# Substitutions in a minibinder against a Duganella single-stranded DNA-binding protein

The target is a single-stranded DNA-binding protein from an unclassified Duganella, or possibly one domain of it. The binder is a 67-residue minibinder.

Target sequence: MSPSINRVTLQGTVALPPRWSRLPGGAMVCHVVLSTEESAYDWNSGRLEPVTVRHRVVIGGASALRLLDTLTPGAVLRVHGCLEYRHWTGRDGVNRTATAVVATAVRLRQAPVPAQPVSGAAPPTLDDPAIAAWLADYDAATARAAITPPRKAFGRSGAGRRVANLVQPR

Starting binder: GKYYLLSYDKDKDEYLMLWLDEKGNEKSKELSKDEFESIKKDNRKFELVNEYKDSNYIYYVIREKKQ

The two are predicted to dock like this:
């Protein structure tokens, strides 16, 4: 059998405050959004134009805890991992698909810029509703699998609970 | 000193403390609200390194004082 390859390398800046969640079984993961500054060809202008690309990265709790004091917006991370596609039905009945890079290695390449002063004012909410919704749905799908899975779910279509819908032909 | 993450998930009403043990393994403990506030306020044992708050989450990064 020929081996398949699913490898991603990113180096980018932490764009938003990291968000932690608990997987089924109690393990913790850290969700990070990395920004990369790229050049993309714009067919309208005929030129390479600067563009910021945001990547969803899931980091194992132990790896994130090793960086705990520096894992804040402005830090530059080098990430090795693979693409993961998740499919689920949201609480509103809508089928959703999200992509994340699941990290196998994470290194701090540059410490974050000095943090802005922290005041008694409430911190800002996430300013990208699509990212916030993705994080909430991802956490909810993960938490539902952990709450009290039916014993018999494994013997029937229980695989659907461990992985959202399997997307065959695309 | 040793670092800890204290977190509160408002939707789940869940308080957690996370850390690495001596072998580098992830450890976590669910806290009561009183335990969470007591640890956060313990300025003799811990210093605040970082904090983040939004409408759904609060977390603190704290470090043991060993000096």
């Amino acid at each position: 059998m020929s081996p398949s390859i699913n490898r991603v390398t990113l180096q980018g800046t932490v764009a938003l405050p990291p968000r932690w969640s608990r997987l089924p079984g109690g393990a913790m993961v850290c969700h990070v959004v990395l920004s990369t500054e790229e050049s993309a060809y714009d067919w309208n202008s005929g030129r390479l134009e600067p563009v910021t690309v945001r990547h969803r990265v899931v980091i194992g709790g132990a790896s994130a805890l090793r960086l705990l004091d520096t894992l804040t917006p402005g830090a530059v991370l080098r990430v090795h991992g693979c693409l993961e596609y998740r499919h689920w039905t949201g609480r509103d009945g809508v089928n959703r698909t999200a992509t994340a890079v699941v990290a196998t290695a994470v290194r701090l390449r540059q410490a974050p810029v000095p943090a802005q002063p922290v005041s008694g004012a409430a911190p800002p909410t996430l300013d990208d509703p699509a990212i916030a919704a993705w994080l909430a749905d991802y956490d909810a799908a993960t938490a539902r699998a952990a709450i009290t899975p039916p014993r018999k779910a494994f013997g029937r279509s229980g695989a659907g609970r461990r992985v959202a819908n399997l997307v065959q032909p695309r | 000193g040793k670092y800890y993450l204290l977190s509160y998930d408002k939707d789940k009403d869940e308080y957690l403390m996370l850390w690495l043990d001596e072998k580098g393994n992830e450890k976590s403990k669910e806290l009561s609200k009183d335990e969470f506030e007591s640890i956060k306020k313990d300025n003799r044992k811990f210093e605040l390194v970082n904090e983040y708050k939004d409408s759904n989450y609060i977390y603190y990064v704290i470090r043991e004082k060993k000096q």

The site combines target strand residues, including Arg19, Trp20, Arg22 and Met28, with helical Gly61, Ala62, Leu65 and Arg66 and loop residues such as Pro17, Leu68 and Asp69. The binder meets it with side chains from five strands.

All structures and binding effects described here are computed, and none has been measured. Each round makes one substitution in the reference, meaning the best design so far, and compares the two.

## Round 1: Tyr3Leu

Binder Tyr3, in the first strand, lies against target Asp69 and hydrogen-bonds to it. With Tyr3Leu applied, predicted binding is greatly enhanced, and this variant becomes the reference.

Leucine gives up the hydrogen bond but touches both Leu68 and Asp69 of the target. The binder shifts, adding a salt bridge from its Asp9 to target Arg19 and hydrogen bonds from its Glu26 and Tyr52 to the target backbone at Ala62 and Leu126, respectively. A compact nonpolar side chain probably suits Leu68 and lets the whole sheet settle better.

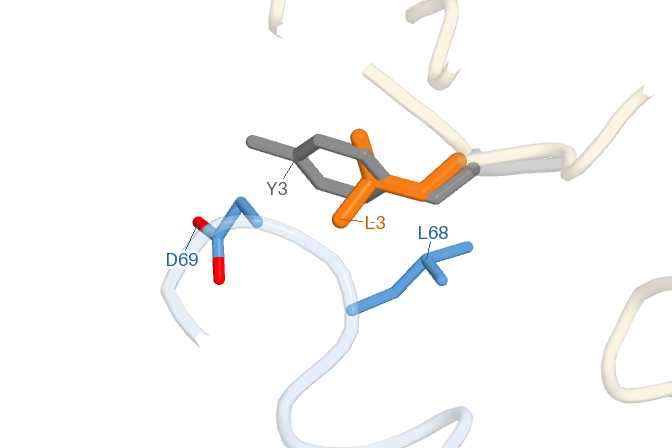
Tyr3Leu beside target Leu68 and Asp69, with the old side chain in gray, the new one in orange and target residues in blue. Throughout, dashed lines are the polar contacts of just the one model drawn; the description keeps to bonds found in a majority of the models.

## Round 2: Leu5Phe

Further along that strand, binder Leu5 rests on target Trp20 and Leu68. Within the binder, the Leu5Phe change sharply decreases predicted affinity.

Phenylalanine keeps both partners, but binder Tyr52 lets go of target Leu126, and binder Glu26 no longer packs against target Ala62. The rigid ring may take up too much room for the surrounding contacts to close.

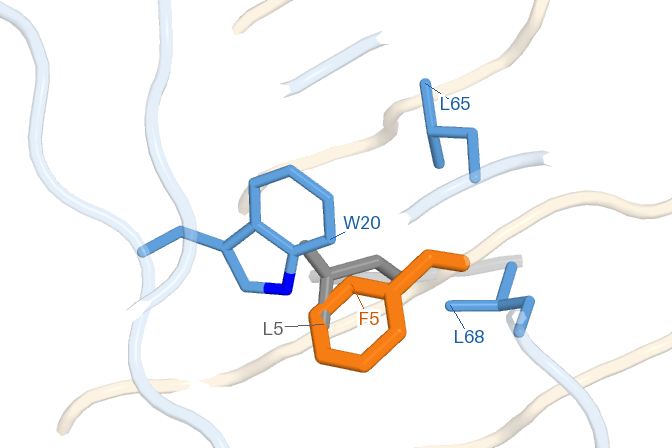
Leu5Phe with target Trp20, Leu65 and Leu68.

## Round 3: Glu26Trp

Binder Glu26, in the third strand, nestles against target Met28, Gly61 and Ala62 and hydrogen-bonds to their backbone. All told, the Glu26Trp variant is predicted to bind more weakly.

Tryptophan touches target Ala27, Met28, Gly61 and Leu65 but makes none of those hydrogen bonds. The binder moves, and its Leu3 and Leu5 both leave target Leu68. A carboxylate can accept hydrogen bonds from backbone NH groups, and nonpolar bulk seems a poor exchange for that.

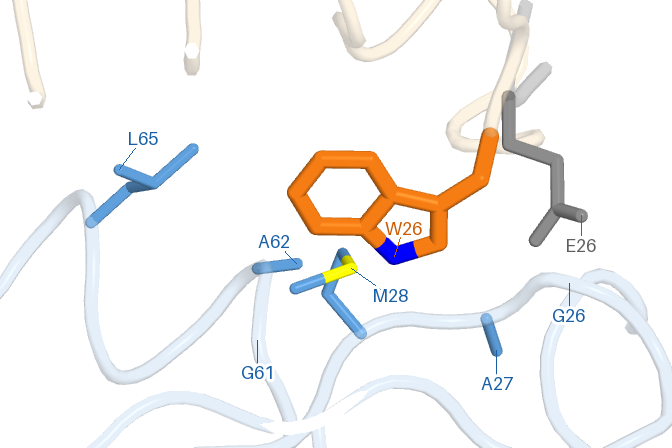
Glu26Trp near target Ala27, Met28, Gly61, Ala62 and Leu65, with the old binder overlaid on the new pose.

## Round 4: Val61Pro

In the fifth strand, binder Val61 sits against target Leu68. Think of Val61Pro as a large downgrade to predicted binding.

Proline still reaches Leu68, but the binder repositions. Although some new contacts form, its Asp9 loses target Arg19 and its Leu18 loses target Trp20. Proline lacks a backbone NH and restricts the chain's shape, so it may distort a strand that valine suits well.

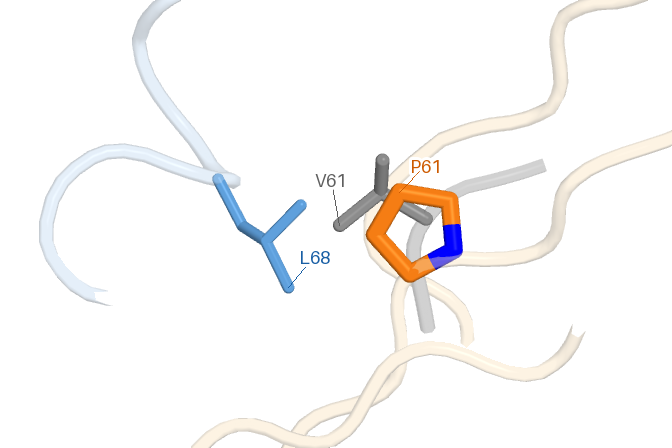
Val61Pro next to target Leu68.

## Round 5: Tyr4Leu

Binder Tyr4, in the first strand, only grazes target Leu68. With Tyr4Leu applied, binding is expected to stay about the same, so the reference is kept.

Leucine makes equally marginal contact. Binder Asp54 and Ser55 lose hydrogen bonds to target Asp127, which suggests that neither these bonds nor the ring at position 4 contributes much.

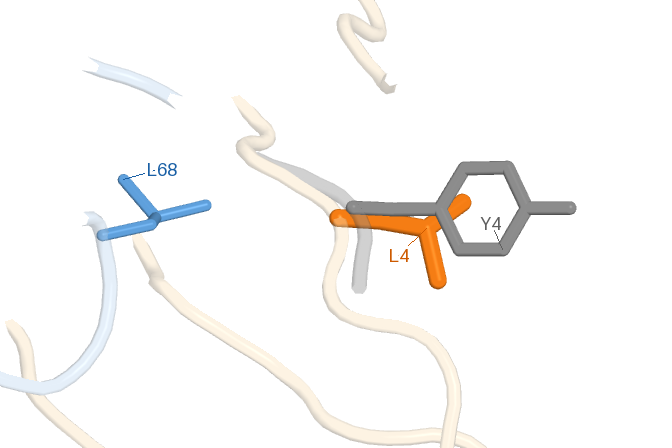
Tyr4Leu and target Leu68.

## Round 6: Val61Phe

This round returns to binder Val61 and its contact with target Leu68. Within the binder, the Val61Phe change greatly lowers predicted affinity.

No reliable bound arrangement emerges, so there are no new contacts to interpret. The ring may be too large for the space. Together with the proline result, this suggests that the position needs a compact residue that also favors a strand.

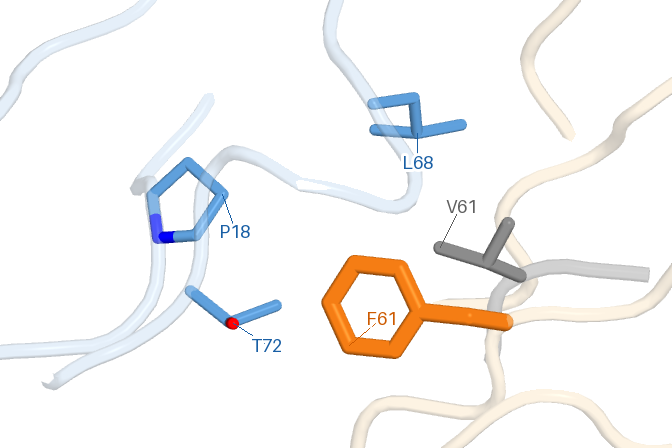
Val61Phe with target Pro18, Leu68 and Thr72.

## Round 7: Leu20Val

Binder Leu20, in the second strand, leans on the target helix at Ala62, Leu65 and Arg66. All told, the Leu20Val variant is predicted to bind about as well as the reference, which stays in place.

Valine keeps the same partners. As the binder shifts, its Tyr59 gains contact with target Trp20 while its Leu18 loses that contact, among other exchanges. A smaller branched hydrocarbon apparently covers this stretch of helix adequately.

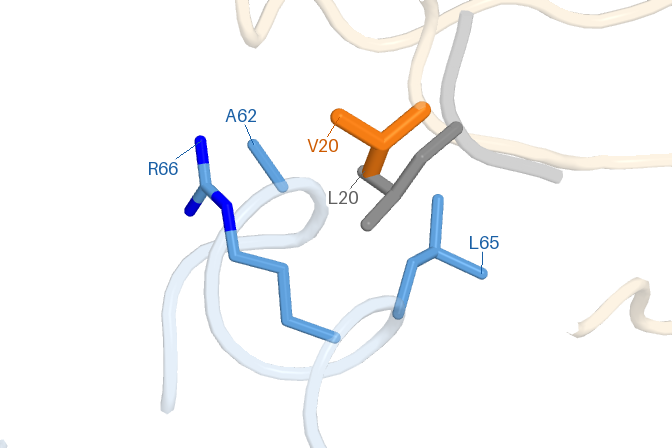
Leu20Val against target Ala62, Leu65 and Arg66.

## Round 8: Leu20Tyr

The same binder leucine, lying on target Ala62, Leu65 and Arg66, now becomes tyrosine. Think of Leu20Tyr as a major downgrade to modelled binding.

The complex cannot be placed with confidence. Since valine is tolerated, a plausible explanation is that the long, rigid tyrosine does not fit against the helix.

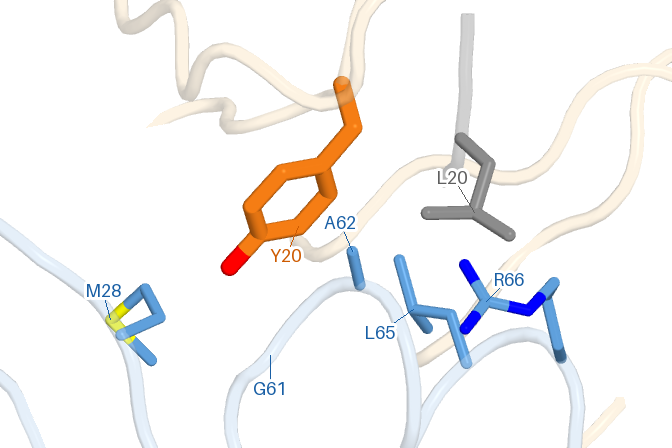
Leu20Tyr among target Met28, Gly61, Ala62, Leu65 and Arg66.

## Round 9: Asn50Tyr

Binder Asn50, in the fourth strand, just brushes target Thr72. With Asn50Tyr applied, predicted binding is enhanced. The new reference carries both Tyr3Leu and Asn50Tyr.

Tyrosine lies against Thr72 and Pro73 in a target loop. Elsewhere, binder Glu26 gains contact with target Leu65 and loses its hydrogen bond to target Ala62. Aromatic rings pair well with proline, and this one probably helps by covering surface that asparagine is too short to reach.

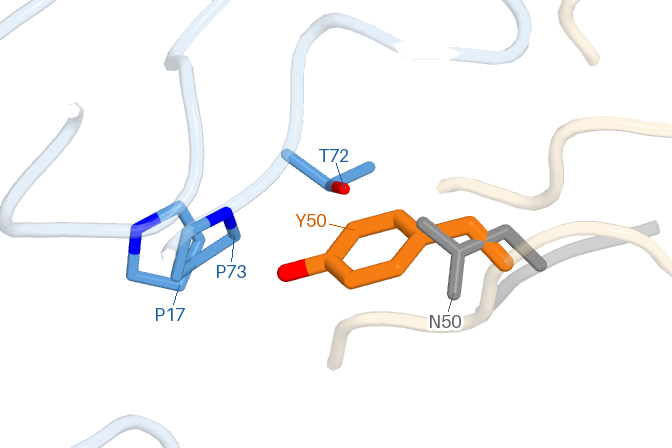
Asn50Tyr with target Pro17, Thr72 and Pro73.

## Round 10: Leu48Trp

Binder Leu48, also in the fourth strand, has no consistent contact with the target. Within the binder, the Leu48Trp change decreases predicted affinity.

Tryptophan finds no stable partner either, so the contacts do not explain the loss. An effect on the binder's own packing is possible.

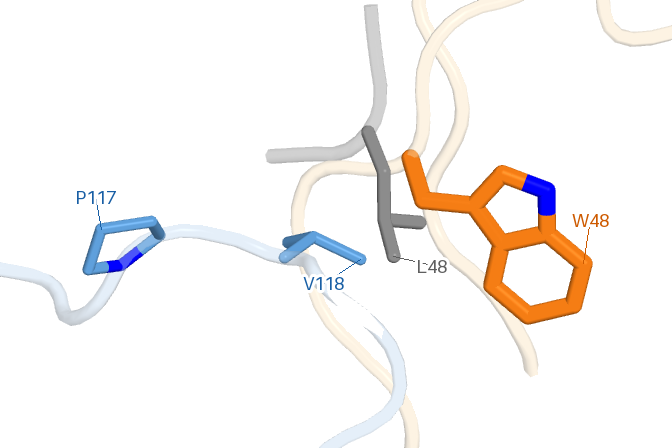
Leu48Trp with target Pro117 and Val118.

## Round 11: Ser28Pro

Binder Ser28, in the third strand, hydrogen-bonds to target Arg22 in the starting design but has no lasting contact in the reference. All told, the Ser28Pro variant binds much the same in the prediction and is not carried forward.

Proline touches target Met28, and binder Lys12, Glu26 and Tyr59 gain hydrogen bonds to the target. Its backbone restrictions may offset these gains. Extra contacts alone need not make a better design.

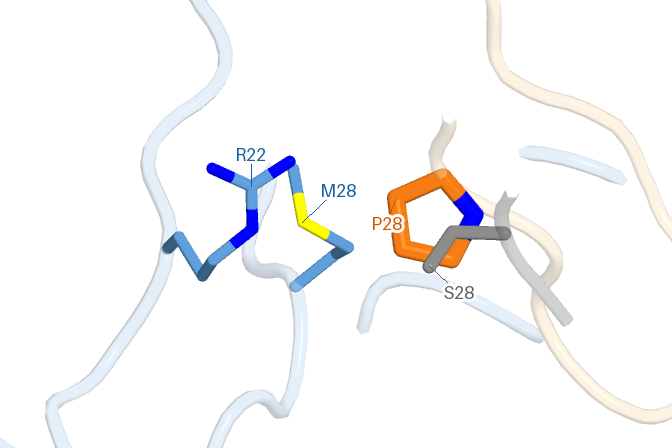
Ser28Pro near target Arg22 and Met28.

## Round 12: Leu48Phe

Binder Leu48, which has no steady target partner, is replaced by phenylalanine. Think of Leu48Phe as a steep downgrade to computed binding.

The ring makes no lasting contact itself. Binder Glu30 gains a salt bridge to target Arg22, but binder Val49, Tyr50 and Tyr59 lose target Asp69, Pro73 and Pro18, respectively. The substitution may unsettle this side of the sheet. Size alone cannot explain it, since the larger tryptophan costs less.

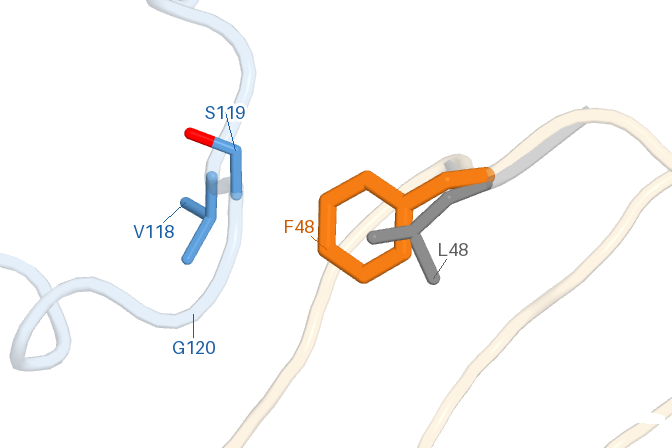
Leu48Phe with target Val118, Ser119 and Gly120, the old binder superimposed on the new pose.

## Round 13: Glu51Lys

Binder Glu51 follows Tyr50 in the fourth strand and does not regularly touch the target. With Glu51Lys applied, predicted binding is greatly reduced.

Lysine does not engage the target either. Binder Tyr50 loses target Pro73 and hydrogen-bonds to the backbone of target Leu68 instead. The charge reversal may be unfavorable near an arginine-bearing site, or may disturb the binder itself, but the contacts do not settle the cause.

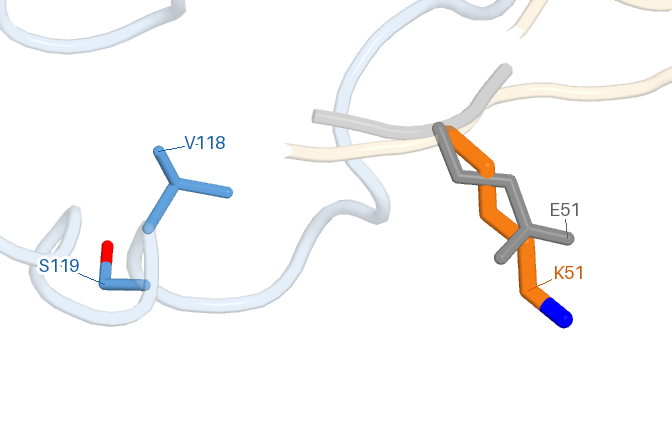
Glu51Lys with target Val118 and Ser119.

## Round 14: Trp19Phe

In the second strand, binder Trp19 makes only glancing contact with target Leu65. Within the binder, the Trp19Phe change lowers the expected affinity.

Phenylalanine is just as peripheral, yet binder Tyr50, Tyr52 and Tyr59 lose their packing against target Pro73, Leu126 and Pro18, respectively. Neighboring residues in a strand point to opposite faces, so tryptophan may support the fold from behind the interface residues Leu18 and Leu20.

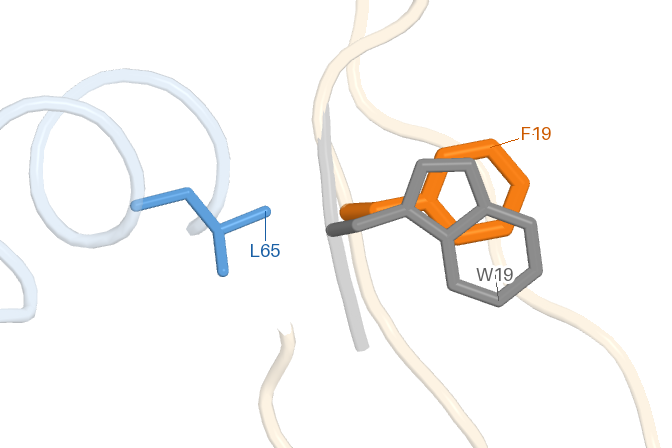
Trp19Phe and target Leu65.

## Round 15: Leu48Ile

Here binder Leu48, still without a regular target contact, becomes its isomer isoleucine. All told, the Leu48Ile variant is predicted to bind essentially no differently, and the reference is retained.

Isoleucine also stays clear of steady contact. Its similar volume and aliphatic character probably preserve whatever leucine does within the binder.

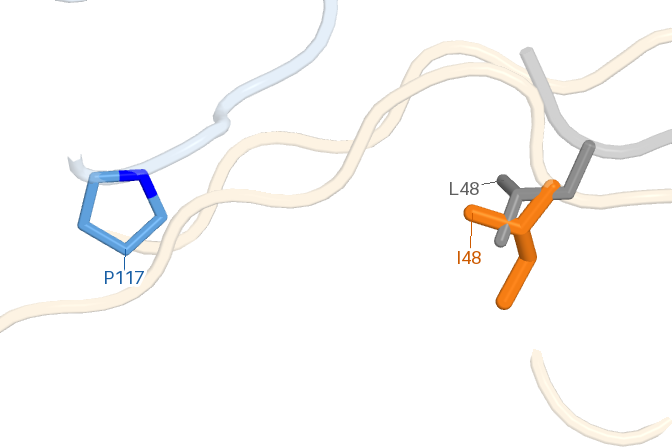
Leu48Ile with target Pro117.

## Round 16: Leu48Tyr

Tyrosine now takes the place of binder Leu48, which holds no stable target contact. Think of Leu48Tyr as a downgrade to predicted binding.

The new ring has no consistent partner, while binder Tyr50 trades target Pro73 for Leu68 and Asp69. Tryptophan, phenylalanine and tyrosine all fare worse here and isoleucine does not, suggesting an indirect preference for an aliphatic shape.

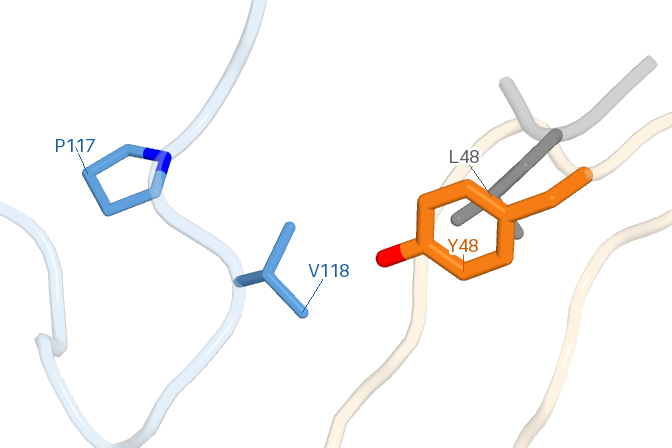
Leu48Tyr with target Pro117 and Val118.

## Round 17: Leu20Phe

Binder Leu20 still rests on target Ala62, Leu65 and Arg66. With Leu20Phe applied, binding is predicted to fall sharply.

As with tyrosine, no trustworthy complex is obtained. Phenylalanine lacks tyrosine's hydroxyl, so the aromatic ring itself is the likely obstacle.

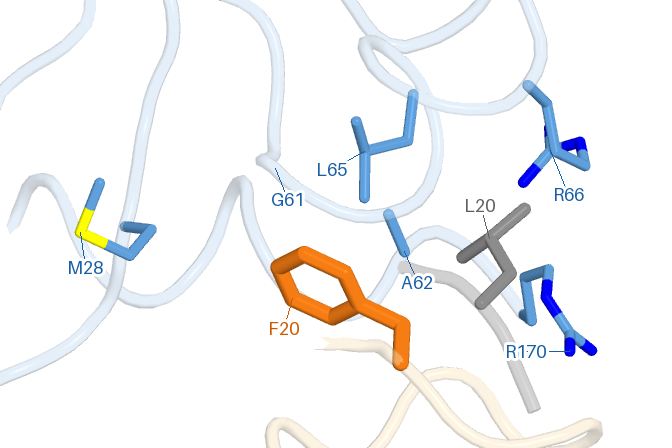
Leu20Phe with target Met28, Gly61, Ala62, Leu65, Arg66 and Arg170.

## Round 18: Leu20Lys

Lysine replaces binder Leu20 at its contact with target Ala62, Leu65 and Arg66. Within the binder, the Leu20Lys change greatly decreases modelled affinity.

Lysine keeps only Leu65 of those partners. Its positive charge is probably unwelcome beside target Arg66, and its unbranched chain may cover the helix less well than leucine or valine.

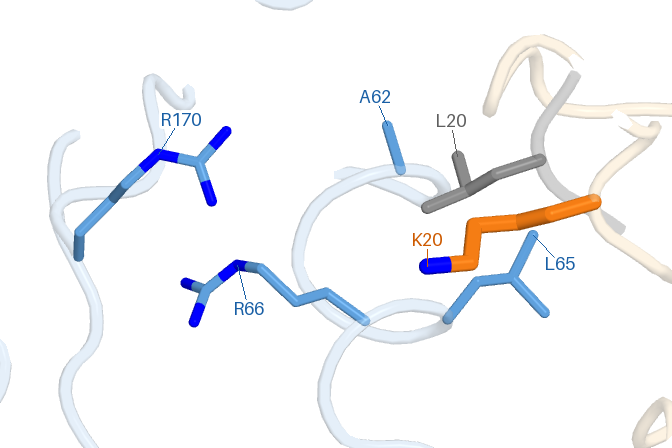
Leu20Lys near target Ala62, Leu65, Arg66 and Arg170.

## The resulting design

The best design overall carries Tyr3Leu and Asn50Tyr. It is predicted to bind far better than the starting binder, and its interface is modelled with confidence.

Final binder: GKLYLLSYDKDKDEYLMLWLDEKGNEKSKELSKDEFESIKKDNRKFELVYEYKDSNYIYYVIREKKQ

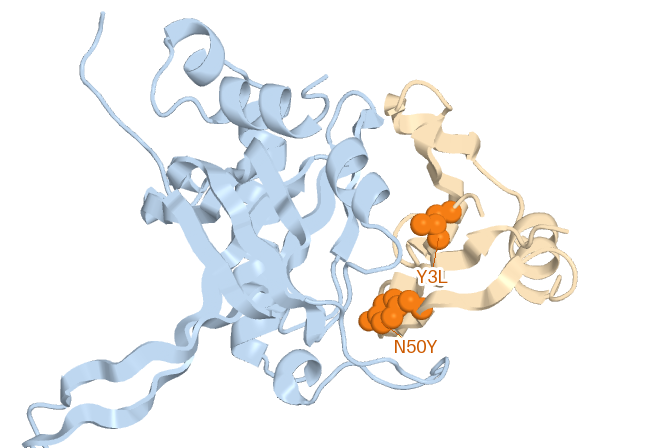
The whole final complex, with the target in pale blue, the binder in pale orange and the side chains that differ from the start as orange spheres.

## What this target wants from a binder

The predictions favor compact aliphatic side chains over the target's nonpolar patch. Binder Leu3, Leu5 and Val61 gather around target Leu68, with Leu5 also reaching target Trp20. Leucine or valine at binder position 20 covers target Ala62, Leu65 and Arg66. Aromatic rings fare worse at all of these positions, as do proline at 61 and lysine at 20.

A ring is favored at binder position 50, where tyrosine meets target Thr72 and Pro73. Binder Glu26, which hydrogen-bonds to the backbone of target Met28, is preferred over tryptophan. The final model also places binder Tyr52 on target Pro17 and Leu126, Tyr59 on target Pro18, Leu18 on target Met28 and Val49 on target Asp69. Binder Glu14 and Arg63 form salt bridges with target Arg22 and Asp69, respectively. None of these supporting positions is tested by substitution.

Away from direct contact, the predictions favor keeping binder Trp19, Glu51 and leucine or isoleucine at 48. Avoid shrinking the first to phenylalanine, reversing the charge of the second or putting a ring at the third, since even residues that scarcely meet the target can weaken predicted binding when changed.